Researcher: The target is the centromere protein J C-terminal domain-containing protein from Prymnesiophyceae, possibly one domain of it: MSRDHGCAVLSANPYFEPLPVEEGRPVLYATGTRKDVLPSGLQTVFFCNGDVKQTATSRRVVYYHAEADTTHVSEPDGTQLYHFPNGQVERHFADGLKEIVFADGSLKVMLPSGEVHEQVGAAGPLGV

The starting minibinder is: MSPKEIAEDLDLLLEVYLDSGNLKSTKKIFKDIIKLSPKKYQEAIKKFEKKFFSAVKTGKGGGSRRSQYKYMKKELEKLAKELEKLAQ

The predicted pose of the binder on its target:
């Protein structure tokens, strides 16, 4: 049941690569953690607490925190993306640039220099 | 859980910390590993957990998660040997 719960999280979250229905023999740990390794090298860990971590051979990592309902994506170029339950999406680039798209569509950009630029999105406060 | 299985589960936990930085999730998984481990190993694992959170709070091994991860990987190697001794 907890294995099937993790599969449902994986299929419902667009940041994750889907797993084939026929997966072969996953590694089961005593904690209830399950690790699936595909022939392609894609690794998916279903933690016993409901968290899911997927690691591609490209070194892209997707981590879903079940308690916070938050997804973290680590791209091979160093970009970090955070998708929060309220719809806010943050991107932290390797060069230090940060972009925050708020739930209302507003944008905040923090330059590597520390300068901050704020921009109201089309659907943000102006769309009220 | 065998010493090898414990060490492998803890290794997976350290990678989650490195990639996510989520200390609340890490703390919950530590609790689960300890609870499911044979009692003879639990104190050694608890000491390792305390070292981990202390290192995170104090920045031991450097100011980055990668530096702290490397520090804790060395501590995990020591724990793995200690667990093997306890299993004998």
């Amino acid at each position: 049941m907890s294995r099937d719960h993790g599969c449902a999280v994986l299929s419902a979250n667009p940041y994750f690569e889907p797993l084939p229905v026929e997966e072969g023999r996953p590694v089961l740990y005593a904690t209830g953690t399950r690790k699936d390794v595909l022939p392609s090298g894609l690794q998916t860990v279903f933690f016993c607490n409901g968290d899911v971590k997927q690691t591609a051979t490209s070194r892209r990592v997707v981590y879903y925190h079940a308690e916070a309902d938050t997804t973290h994506v680590s791209e091979p170029d160093g970009t970090q993306l955070y998708h929060f339950p309220n719809g806010q999406v943050e991107r932290h680039f390797a060069d230090g640039l940060k972009e925050i798209v708020f739930a209302d569509g507003s944008l905040k950009v923090m330059l590597p220099s520390g300068e901050v630029h704020e921009q109201v999105g089309a659907a943000g406060p102006l769309g009220v | 859980m065998s010493p090898k299985e414990i060490a492998e589960d803890l290794d997976l936990l350290l990678e989650v910390y490195l990639d996510s930085g989520n200390l609340k999730s890490t703390k919950k998984i530590f609790k689960d590993i300890i609870k499911l481990s044979p009692k003879k190993y639990q104190e050694a694992i608890k000491k390792f957990e305390k070292k981990f959170f202390s290192a995170v709070k104090t920045g031991k091994g450097g100011g980055s998660r990668r530096s702290q991860y490397k520090y804790m990987k060395k501590e995990l190697e020591k724990l793995a040997k200690e667990l093997e001794k306890l299993a004998q």

Modeller: All structures and outcomes here are computed, and none is confirmed by experiment.

Researcher: The first trial is S25Y/I33D, both in the binder's helix 2. How does it fare?

Modeller: It is a poorer predicted binder. In the baseline, S25 grazes target N49 and I33 rests against target T31. The variant cannot be placed reliably, so its contacts are unknown. Added bulk at 25 or a charge replacing a hydrocarbon at 33 could be responsible.

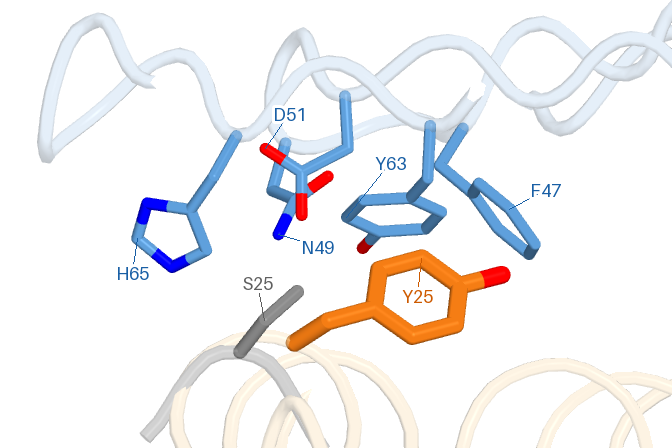
S25Y on the baseline pose near target F47, N49 and Y63, with the old side chain gray, the new one orange and target residues blue. The close-ups each come from a single predicted structure, whose polar contacts are dashed; the text goes by what most predictions agree on, which may be fewer bonds.

Researcher: What about D9Y/N22F, in helix 1 and the following loop?

Modeller: The pair is predicted to be neutral, so the baseline stays. Y9 keeps the aspartate's contacts with target Y29 and T31 and adds a hydrogen bond to T33. Neither residue at 22 engages the target steadily. Binder L12 gains target V45 while binder I33 loses T31, so gains and losses may cancel.

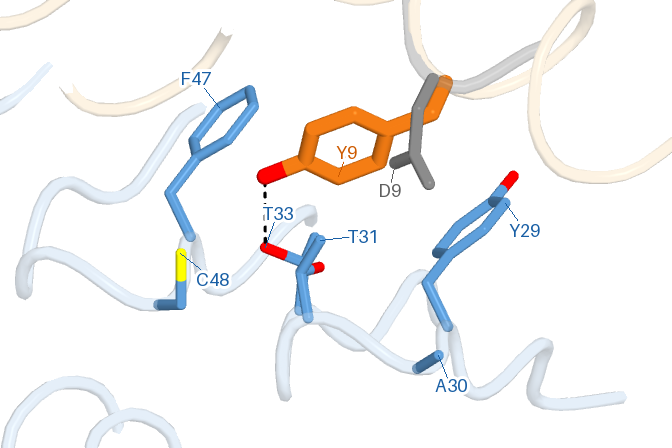
D9Y beside target Y29, T31 and T33.

Researcher: And S20N/K28S, in helices 1 and 2?

Modeller: That is less likely to bind, by the model, and its position is uncertain. S20 only brushes target Y63, and K28 has no lasting contact, so the old contacts do little to explain the drop.

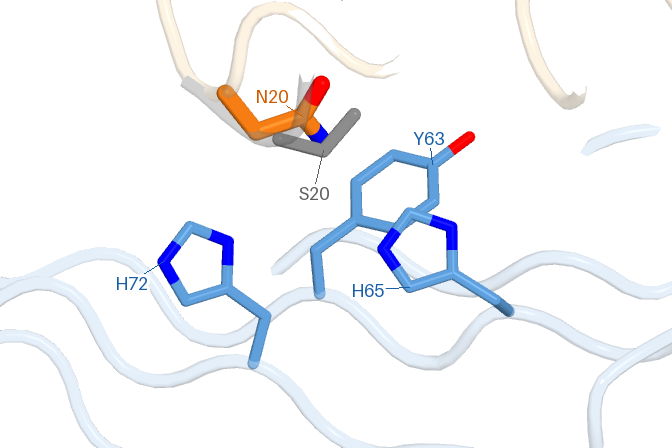
S20N near target Y63, H65 and H72.

Researcher: How about V16I/L36I, which keeps both side chains hydrophobic?

Modeller: It is predicted to be deleterious, with no dependable placement. V16 sits against target F47, and L36 against target A30. Isoleucine adds a carbon at 16 and moves the branch point at 36, so shape may matter as well as hydrophobicity.

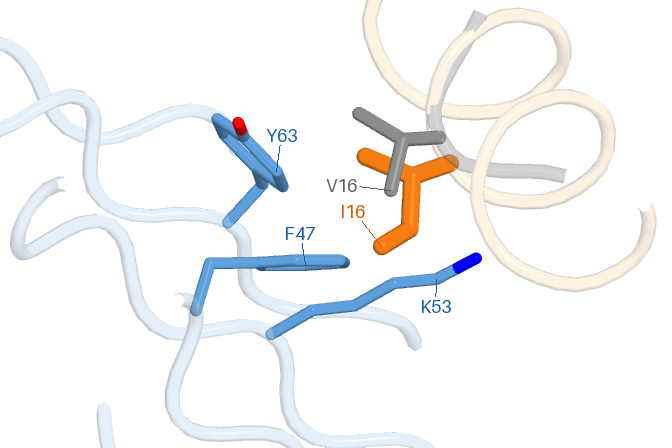
V16I on the baseline pose near target F47, K53 and Y63.

Researcher: What does M1V/L36G do, at the N-terminus and in helix 2?

Modeller: It gives a poorer predicted binder with an unresolved pose. Both original residues lie against target A30. Shortening them could uncover it, and glycine may also loosen the helix.

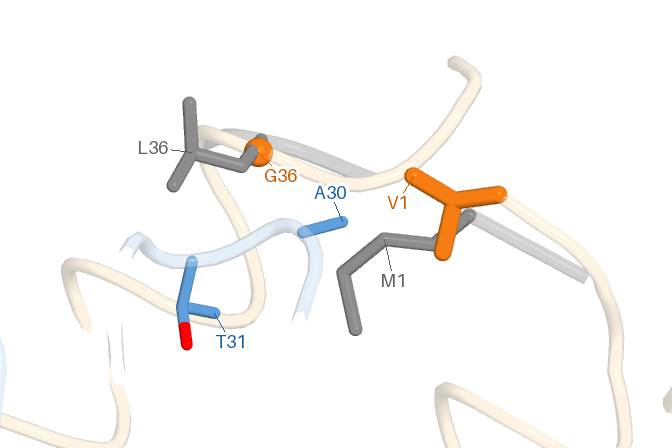
M1V/L36G on the baseline pose near target A30 and T31.

Researcher: Suppose the edits are S20F/L36R.

Modeller: Binding is less likely, by the model, and no trustworthy pose emerges. A large ring replaces the serine skimming target Y63, and a charged chain replaces the leucine on target A30. Either might fit badly.

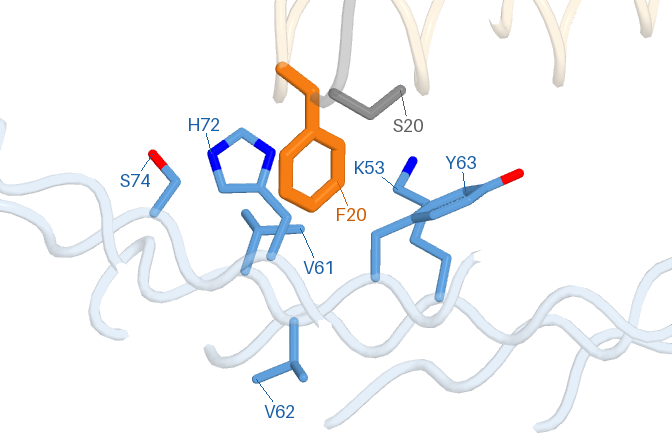
S20F near target V61, Y63 and H72.

Researcher: And E8R/L36F, in helices 1 and 2?

Modeller: These are predicted to be deleterious, leaving the placement in doubt. E8, which leans on target Y29, reverses charge, while the side chain by target A30 becomes aromatic. No replacement for L36 has helped, though each comes with another edit.

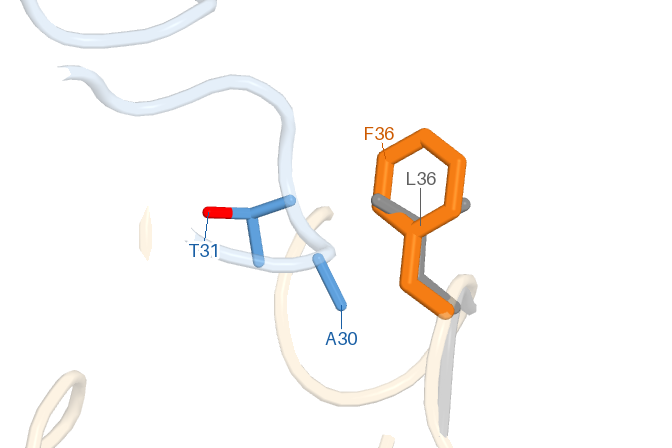
L36F on the baseline pose near target A30 and T31.

Researcher: What happens with the helix 1 neighbours E15D/V16I?

Modeller: The result is a poorer predicted binder, without a reliable pose. E15 lightly touches target K53, and a shorter acid may fall out of reach. Isoleucine could also crowd target F47, where valine sits in the baseline.

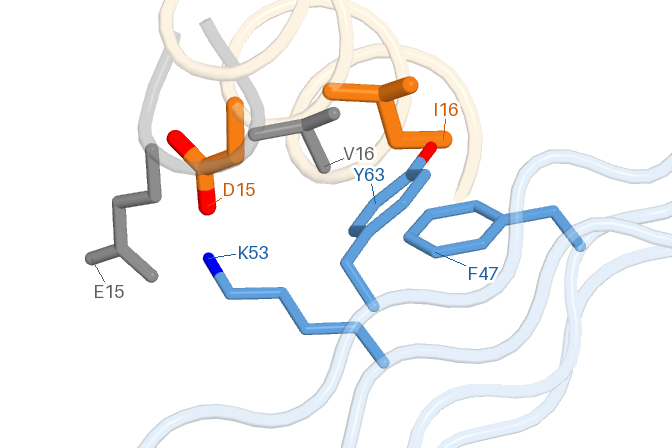
E15D/V16I near target F47, K53 and Y63.

Researcher: How does S25A/I29A, in helix 2, compare?

Modeller: It is less likely to bind, by the model, and cannot be positioned with confidence. S25 loses the hydroxyl near target N49. I29 has no consistent target contact here, so any cost of trimming it may lie in the binder's own packing.

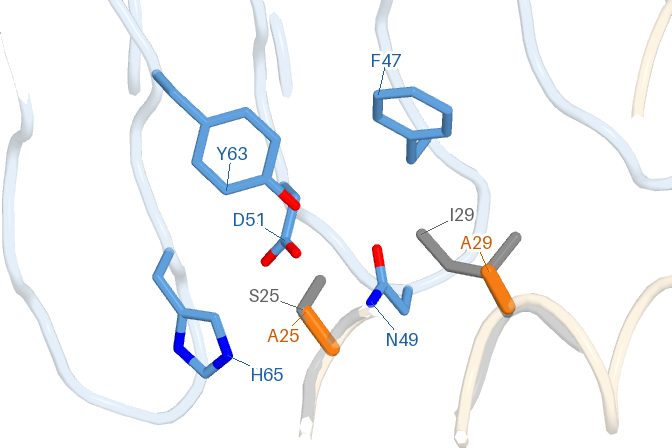
S25A/I29A on the baseline pose near target F47, N49 and Y63.

Researcher: What about D9N/L12M, in helix 1?

Modeller: The prediction is neutral, and neither edit is kept. N9 stays on target Y29 and hydrogen-bonds to T31, which D9 simply rests against. The flexible M12 keeps leucine's contact with Y29 and also reaches F47, but the added contacts bring no clear gain.

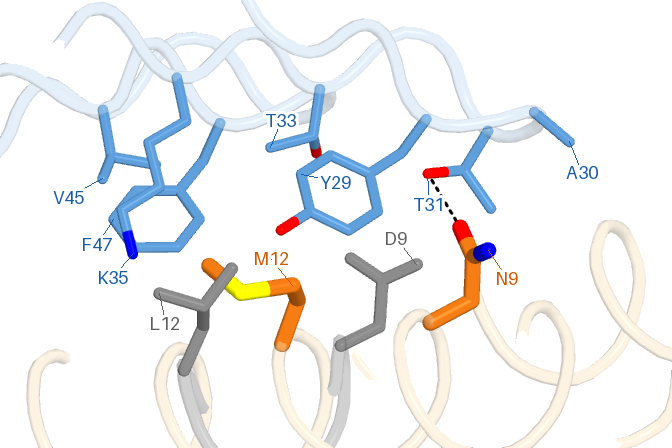
D9N/L12M beside target Y29, T31 and F47.

Researcher: And S25D/E84L, in helices 2 and 4?

Modeller: The pair is predicted to be deleterious, with an uncertain pose. E84 makes no regular target contact. S25 borders target N49, and an aspartate there might be repelled by nearby target D51, though that is an inference.

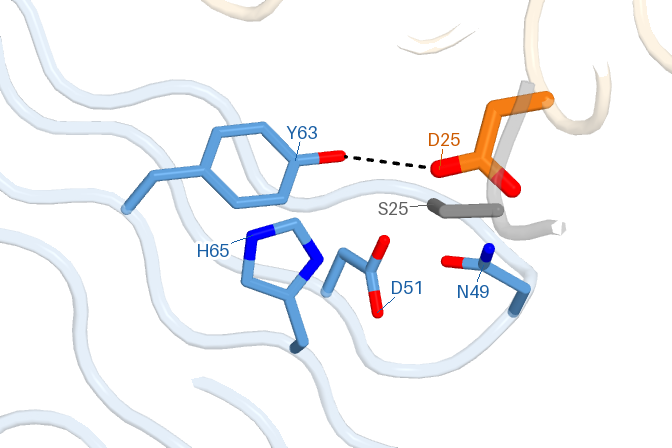
S25D near target N49, D51 and H65.

Researcher: What if E8R and V16I are combined, as E8R/V16I?

Modeller: That is a poorer predicted binder too, with no settled placement. It alters the residues against target Y29 and F47. Every variant containing V16I has fallen behind, which casts suspicion on it without isolating it.

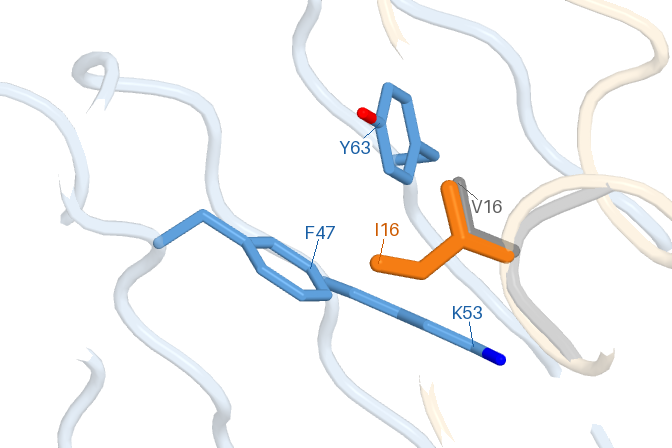
V16I on the baseline pose beside target F47, with K53 and Y63.

Researcher: How does E8D/D9S do, in helix 1?

Modeller: By the model, it is less likely to bind, and its contacts cannot be read reliably. E8 meets target Y29, and D9 meets both Y29 and T31. Shortening both side chains may leave them unable to reach that surface.

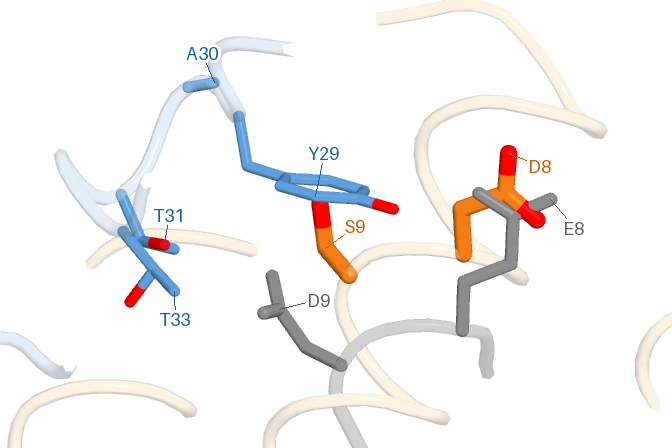
E8D/D9S near target Y29, A30 and T31.

Researcher: And D19R/S25N, in helices 1 and 2?

Modeller: The edits are predicted to be deleterious, and the pose is unclear. D19 forms a salt bridge with target K53, so arginine would turn attraction into repulsion. That is plausible, but the serine beside target N49 changes too.

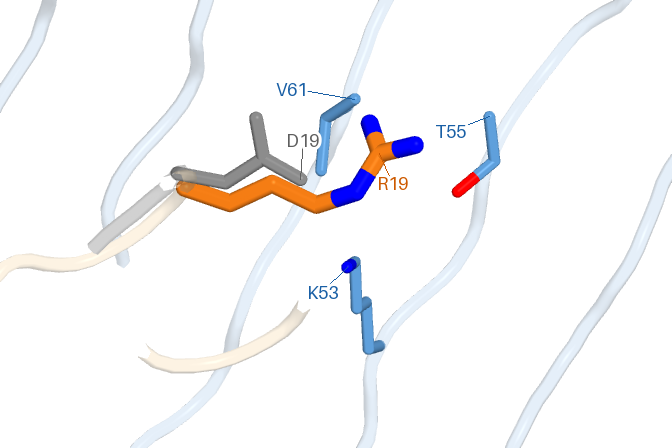
D19R on the baseline pose near target K53, T55 and V61.

Researcher: What about N22Q/S25D, in the loop and helix 2?

Modeller: It makes a poorer predicted binder, lacking a dependable pose. N22 has no persistent contact in this baseline, and S25 just reaches target N49. Larger, smaller and acidic replacements for S25 all appear in poorer variants, hinting that a small hydroxyl suits this spot.

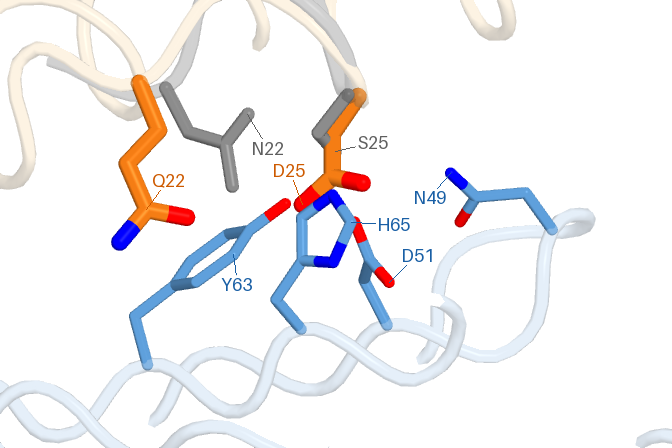
N22Q/S25D near target N49, D51 and H65.

Researcher: How does D9E/D32E fare, lengthening acids in helices 1 and 2?

Modeller: It is a far better predicted binder and becomes the baseline. E9 keeps the contacts with target Y29 and T31, and adds hydrogen bonds to the backbone of A30 and T31 and to the T31 side chain. The extra methylene probably lets its carboxylate reach the loop's backbone NH groups. E32 now touches T31, which D32 did not steadily do, while binder I33 loses that contact. The new bonds are the likeliest explanation, though the edits are not separated.

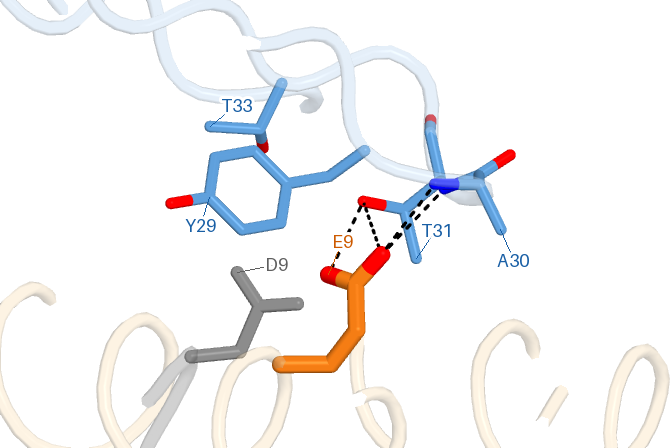
D9E beside target Y29, A30 and T31.

Researcher: On that baseline, what does D19E/I45L do, in helices 1 and 3?

Modeller: It is predicted to be beneficial, and both edits carry forward. Like D19 in this baseline, E19 contacts target K53 and Y63 and forms a salt bridge with K53. Position 45 has no steady target contact either way, and binder E32 loses T31. The contacts do not explain the gain, although glutamate and leucine generally favor helices more than the residues they replace.

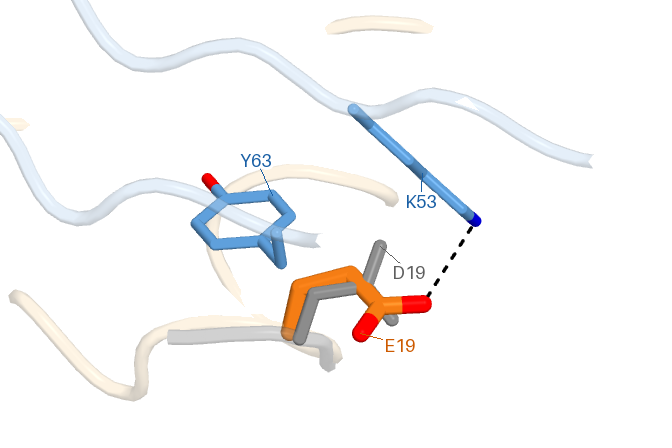
D19E beside target K53 and Y63.

Researcher: And E8R/N22M, in helix 1 and the loop?

Modeller: That is far less likely to bind, by the model, and the binder shifts. R8 turns a glancing contact with target Y29 into a fuller one and hydrogen-bonds to the target L28 backbone. M22 lies against target V61, Y63 and H72, but gives up the hydrogen bond that N22 makes to target E67 in this baseline.

Elsewhere, binder M1 gains target T31, binder E5 gains A30, and binder E15 forms a salt bridge with K35. However, binder L12 loses T33 and F47, and E15 also leaves F47. The new contacts apparently cannot make up for that lost packing and the lost bond.

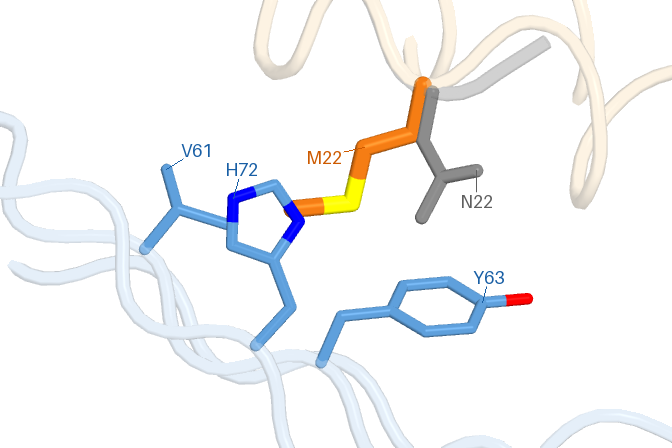
N22M near target V61, Y63 and H72, with the old binder laid onto the new pose.

Researcher: Which design is best overall?

Modeller: The one carrying D9E/D19E/D32E/I45L, a far better predicted binder than the start, with a confidently modelled interface. Its sequence is: MSPKEIAEELDLLLEVYLESGNLKSTKKIFKEIIKLSPKKYQEALKKFEKKFFSAVKTGKGGGSRRSQYKYMKKELEKLAKELEKLAQ

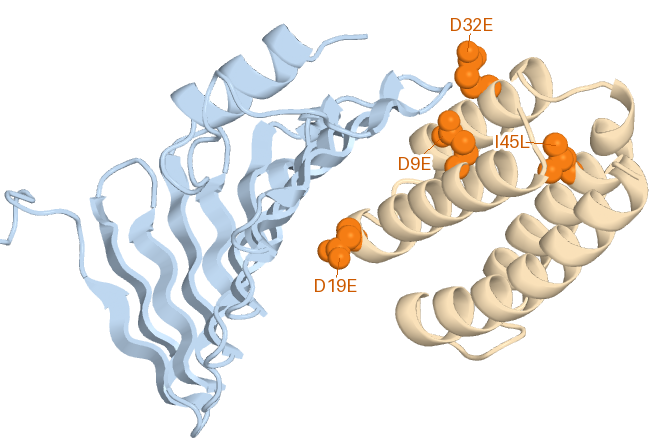
The final complex, with the target pale blue, the binder pale orange and the side chains that differ from the start as orange spheres.

Researcher: So what does this target want from a binder?

Modeller: The predictions favor helix 1 lying across the target's strands, with long acids flanking a hydrophobic centre. Binder E9 hydrogen-bonds to the target's A30 and T31 loop, while E15 and E19 form salt bridges with K53. Between them, L12 covers Y29, T33 and F47, and the compact V16 meets F47.

At the edges, they favor small polar side chains for hydrogen bonding, with binder N22 on target E67 and S25 on N49. Hydrophobic ones complete the interface, with binder I29 on target C48, and M1 and L36 on A30.

They disfavor variants with shortened side chains at 8 and 9, arginine at 8 or 19, isoleucine at 16, or the replacements tried for S20, S25 and L36. Since all edits come in pairs, these preferences for individual positions remain inferences.